# Side-chain replacements in a minibinder against UPF0738 protein D0469_13030

The surface covered on the target, the Bacillaceae protein D0469_13030, combined exposed strands, acidic loops and tyrosine-bearing helices. A 65-residue minibinder met it with its second helix and a pair of strands.

Target sequence: MKQKVTIAKAEWRGSELALVPGNETDLSVLKPKGQLLVDSDGLSFIYITEDDEDYIYISLPEAIWPELNVALRENSSVVAVSGGTQLELIGIHSELEYLIENIKGNGNYGEELVKRVEEIFFAESEF

Starting binder: SEERKEAVVEELRERLEEVQAAGDENALIDAIFEAREIAQENGVSLFVNIKDGEFTFKQKLQPSQ

Nothing here was measured: every structure and binding outcome is a prediction. Each variant was compared with its parent, the best design up to that point.

## R36D

Binder R36, in helix 2, formed a salt bridge with target E95 and rested against Y98. For predicted binding, R36D was a step backward. The aspartate only grazed target Q35 and the binder shifted, probably because a short acid could replace neither interaction.

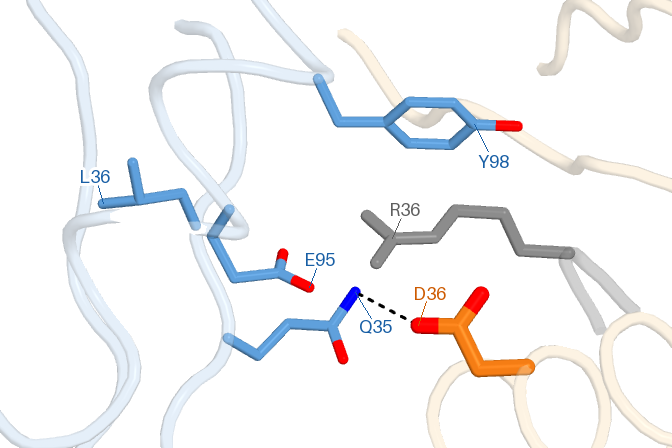
R36D near target Q35, E95 and Y98, with the old side chain gray, the new one orange and target residues blue. Dashes in these pictures mark polar contacts in a single prediction; the discussion ignores those that don't recur across predictions.

## E25Q

Binder E25, also in helix 2, lay against target K2 and hydrogen-bonded to Y57. With E25Q, binding was expected to decrease. Glutamine kept the lysine contact but lost the hydrogen bond, suggesting that the carboxylate was the better acceptor.

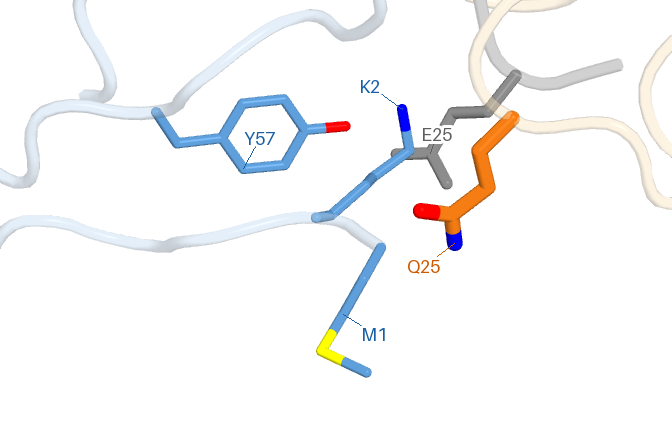
E25Q beside target M1, K2 and Y57.

## I29V

One turn along, binder I29 touched target Y55 and Y57. I29V diminished predicted binding. Valine reached only Y55, so the extra carbon apparently helped span both rings.

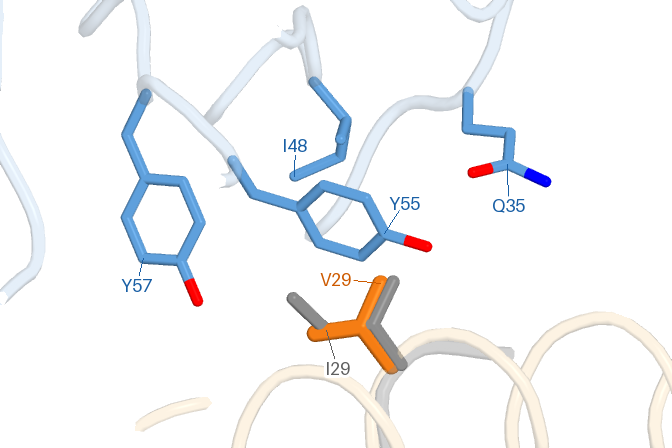
I29V with target Q35, I48, Y55 and Y57.

## L46Q

Binder L46, in strand 1, only brushed target Y98 and N102. The L46Q variant was predicted to bind more strongly and became the parent. Position 46 now hydrogen-bonded to both residues through its backbone, so glutamine may have helped indirectly, by changing how the strand settled. Binder I50 and G53 also gained backbone bonds to target D41, which lost its salt bridge with binder K51.

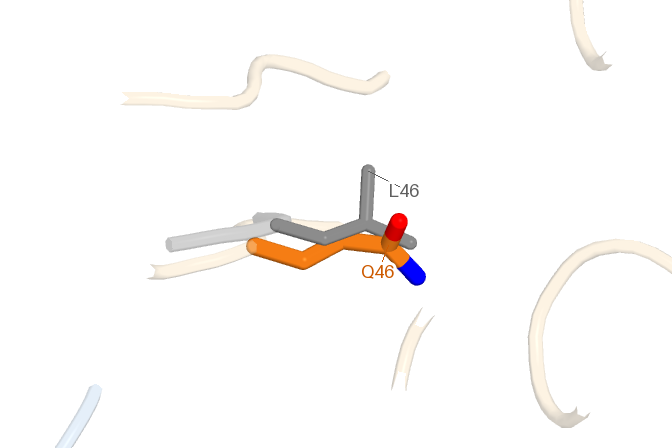
L46Q, with no target residue close enough to draw.

## N49R

On the same strand, binder N49 touched target V38 and Y109 and hydrogen-bonded to S40. In modelled binding, N49R was an improvement, and it was carried forward. Arginine kept those contacts, added packing against target S40 and bonded to the backbone of N108 and Y109. Its length and multiple donors probably brought those carbonyls within reach.

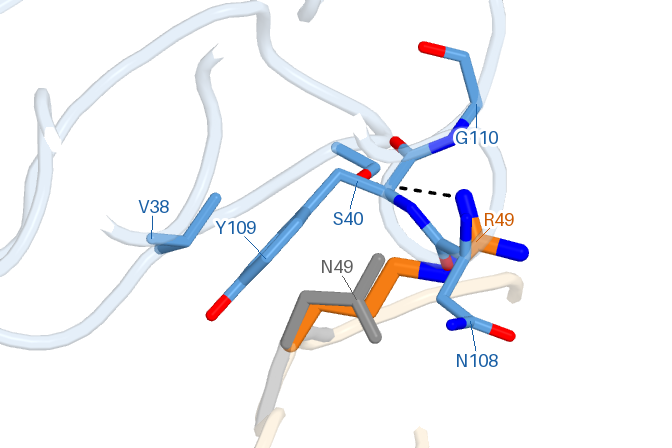
N49R among target V38, S40, N108 and Y109.

## N26F

Binder N26, in helix 2, hydrogen-bonded to target K2 and D54 and leaned on Y55. With N26F, binding was expected to fall sharply. The ring lay against target D54 and Y55 but made neither hydrogen bond, likely a poor trade beside charged residues.

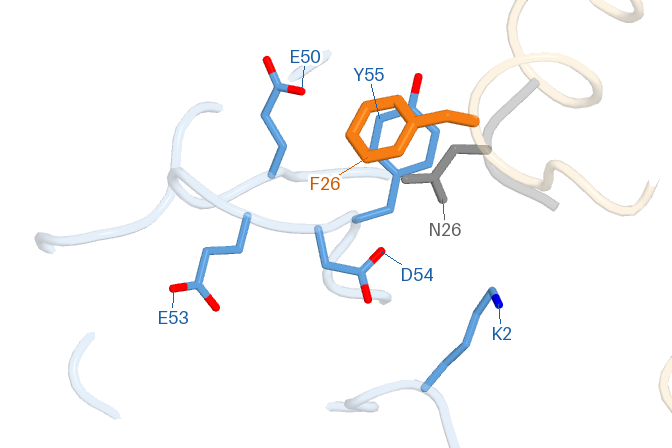
N26F near target K2, D54 and Y55.

## D30S, F33N and F55D

In the binder's helix 2, D30 hydrogen-bonded to target Y55, and F33 covered target Q35 and L37. Binder F55 met that same leucine from strand 2. Together, the replacements greatly diminished predicted binding. No reliable binding arrangement emerged. Stripping hydrophobic cover from target L37 is a plausible cause, but the effects could not be separated.

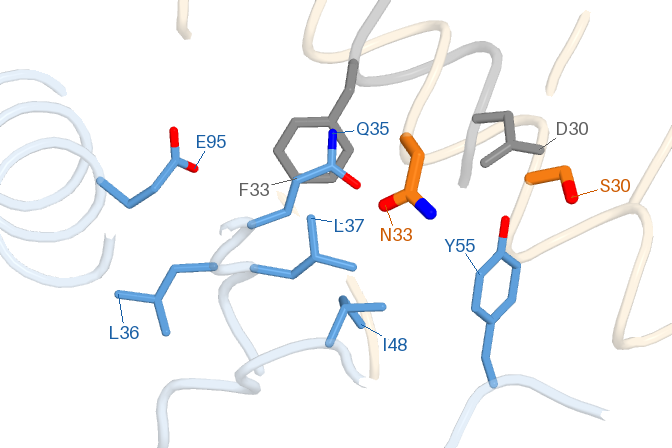
F33N and D30S with target Q35, L37 and Y55.

## F33W, R36P and I50A

Binder F33 and R36 held helix 2 against target Q35, L37, E95 and Y98, while binder I50 paired backbones with target V38 and S40. This variant was predicted to bind far less strongly, and it could not be placed with confidence. Proline may have distorted the helix, though the larger ring or smaller strand residue could also have contributed.

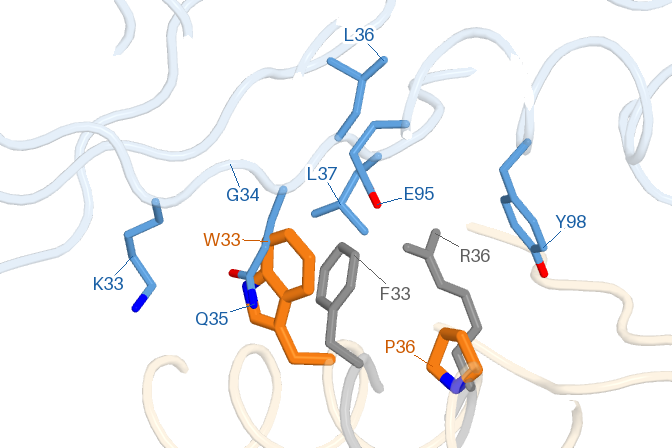
F33W and R36P laid onto the parent's pose, near target Q35, L37, E95 and Y98.

## T56V

Binder T56, in strand 2, had no persistent target contact. For predicted binding, T56V was neither a gain nor a loss, and the parent was retained. The similarly sized valine made no lasting contact either.

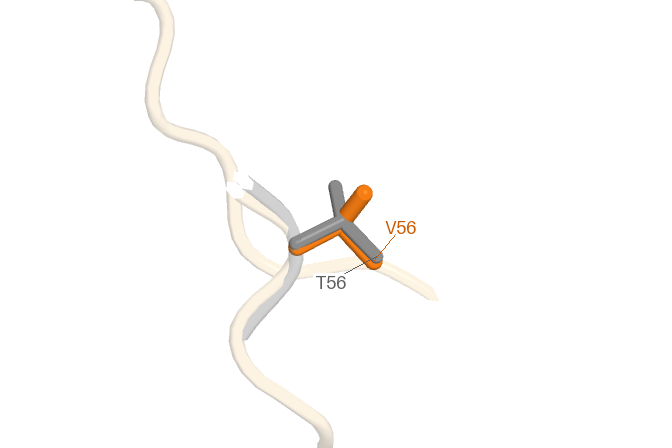
T56V, with no target residue within drawing range.

## Q59F

Binder Q59, further along strand 2, also lacked a steady target partner. With Q59F, binding was expected to drop steeply. Phenylalanine found no partner, while helix 2 contacts rearranged, with binder F33 leaving target L37 and binder R36 leaving target Y98. The effect seemed indirect, and local contacts did not explain it.

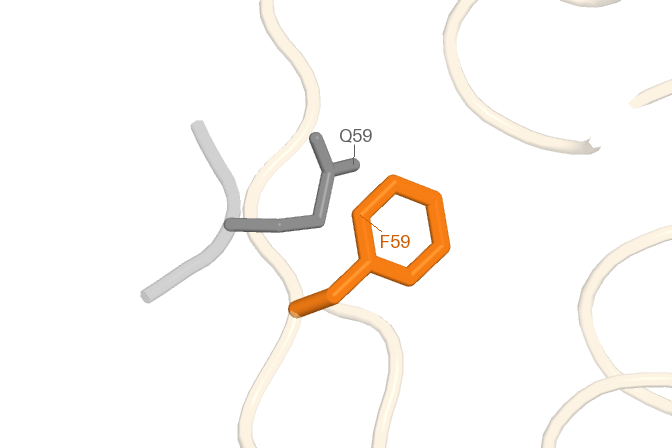
Q59F, with no target residue near enough to show.

## N26T, I32F and Q46F

Binder N26 bonded to target K2 and D54, binder I32 grazed target L37, and the binder's Q46 backbone bonded to target Y98 and N102. The combination left modelled binding much diminished. Threonine kept its predecessor's contacts and F32 settled against the leucine, but F46 lost both backbone bonds. That made position 46 a suspect, without isolating it.

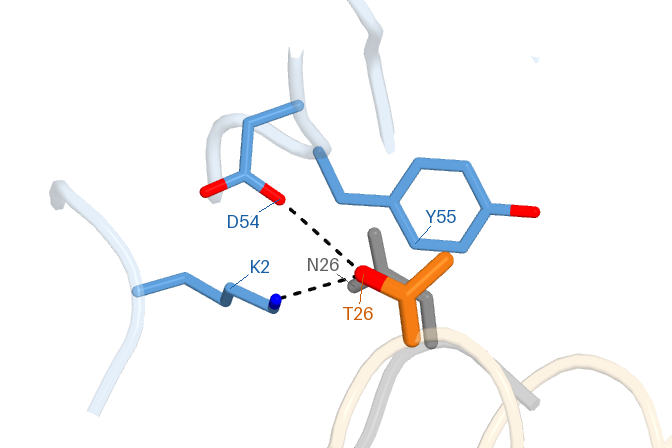
N26T beside target K2, D54 and Y55.

## D52Y

Binder loop residue D52 made a backbone hydrogen bond to target D41, despite their like charges. The D52Y variant was predicted to bind far more weakly. Tyrosine held no steady contact, the binder moved, and its Q46 lost both backbone bonds. Aspartate may have supported a turn shape that mattered more than the repulsion.

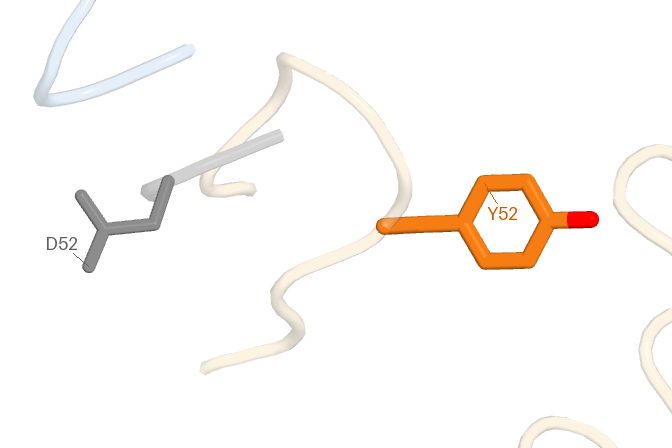
D52Y with the parent laid onto the new pose and no target residue close enough to draw.

## R36E

Binder R36 still paired with target E95 and lay against Y98. In computed binding, R36E was a large step backward. Glutamate put a negative charge beside target E95, and binder Q46 lost its backbone bonds. As with R36D, the likely problem was an acid where the target offered a partner for a base.

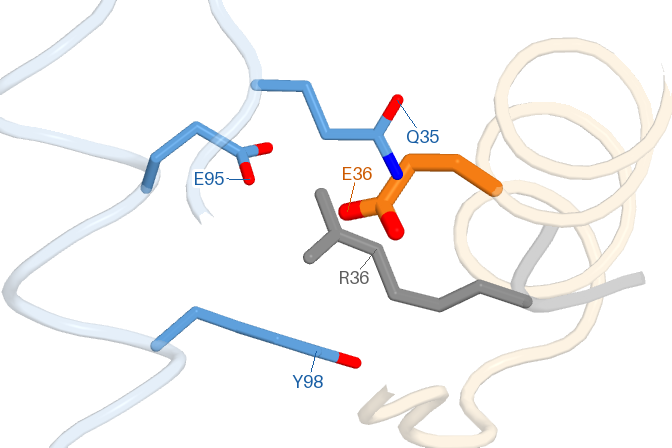
R36E near target Q35, E95 and Y98.

## R36I, Q40N and R49N

Binder R36 engaged target E95 and Y98, binder Q40 skimmed that tyrosine, and binder R49 spanned target V38, S40, N108 and Y109. With these replacements, binding was expected to decrease greatly. The complex was too uncertain to assign contacts. Removing both arginines probably hurt, consistent with the single replacements at those positions.

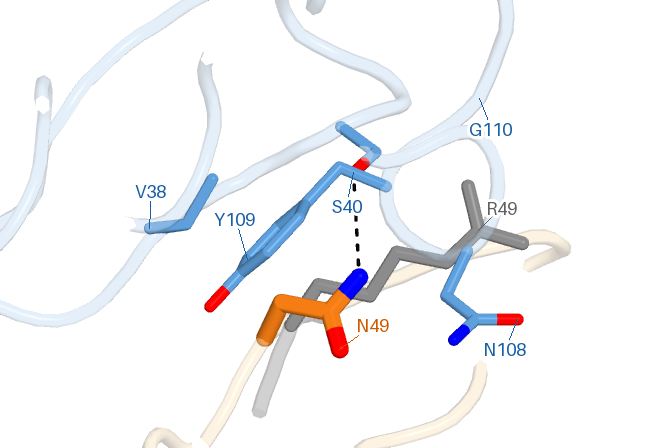
R49N with target V38, S40, N108 and Y109.

## Q46Y

The backbone of binder Q46 bonded to target Y98 and N102. Q46Y sharply diminished predicted binding. Only the N102 bond survived, and neighboring binder F47 came away from target N102 and N106. An aromatic ring here may have disturbed the strand's seating, which would also fit the variant containing Q46F.

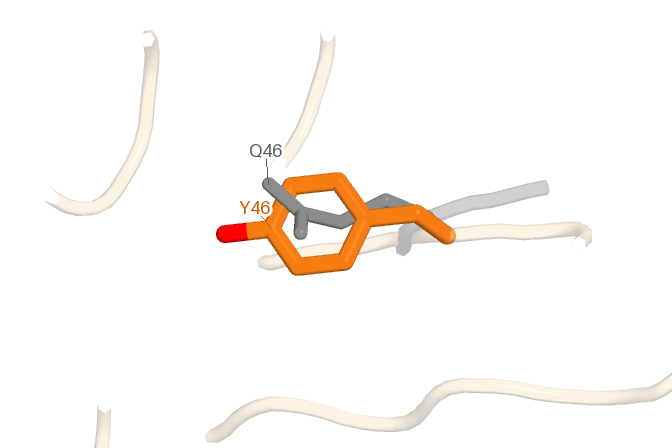
Q46Y, with no target residue near enough to include.

## E11R, K60E and L61I

Binder E11, in helix 1, and L61, in strand 2, had no steady target contacts, while binder K60 just brushed target N108. The variant was predicted to bind more strongly, and all three replacements were kept. Contacts were essentially unchanged, so they did not explain the gain, and no single replacement could be credited.

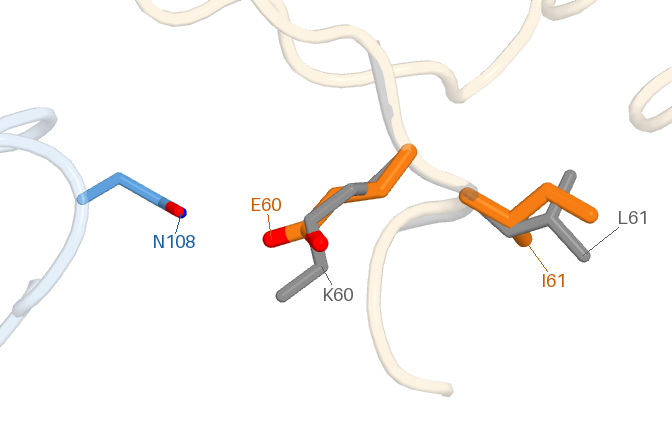
K60E and L61I near target N108.

## F33E, D52E and G53K

Binder F33 covered target Q35 and L37, while binder D52 and G53 made backbone bonds to target D41. For predicted binding, this combination was a major step backward. Binder E33 lost the leucine contact and sat near target E95, and the loop lost both bonds while E52 remained close to target D41. Repulsion, lost packing and an altered turn could all have contributed.

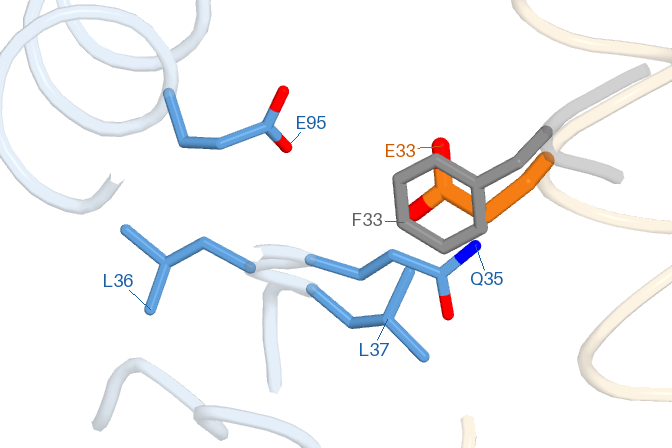
F33E with target Q35, L37 and E95.

## The final design and what the target wants

The best design carried E11R, L46Q, N49R, K60E and L61I. It was predicted to bind far better than the starting binder, with a confidently modelled interface.

Final binder: SEERKEAVVERLRERLEEVQAAGDENALIDAIFEAREIAQENGVSQFVRIKDGEFTFKQEIQPSQ

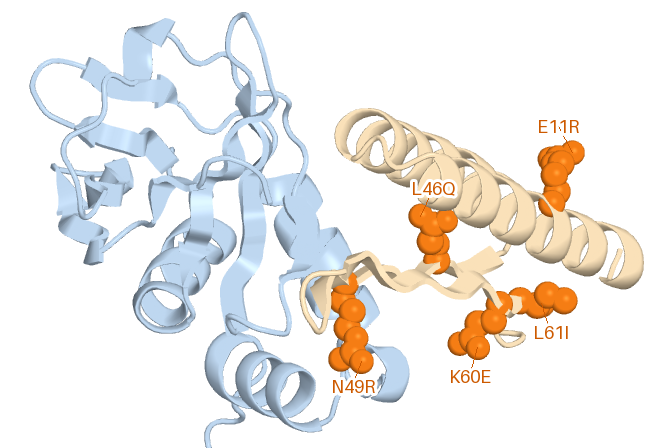
The final complex, with the target pale blue, the binder pale orange and side chains changed from the start as orange spheres.

Along binder helix 2, the predictions favored an acid at 25 for target Y57, a small hydrogen-bonding residue at 26 for target K2 and D54, isoleucine over valine at 29 for target Y55 and Y57, and arginine at 36 for target E95 and Y98. Binder D30 bonded to target Y55, and binder F33 and F55 covered target L37, though these three were changed only in combinations.

Along strand 1, where binder I50 paired with the backbone of target V38 and S40, the predictions favored glutamine at 46 and arginine at 49, with F47 left in place against the target's N102 to Y109 stretch. They also favored keeping the binder's D52–G53 turn beside target D41.

The predictions argued against acids at binder position 36 and aromatic rings at 26, 46, 52 and 59, even though the last of these made no steady contact with the target.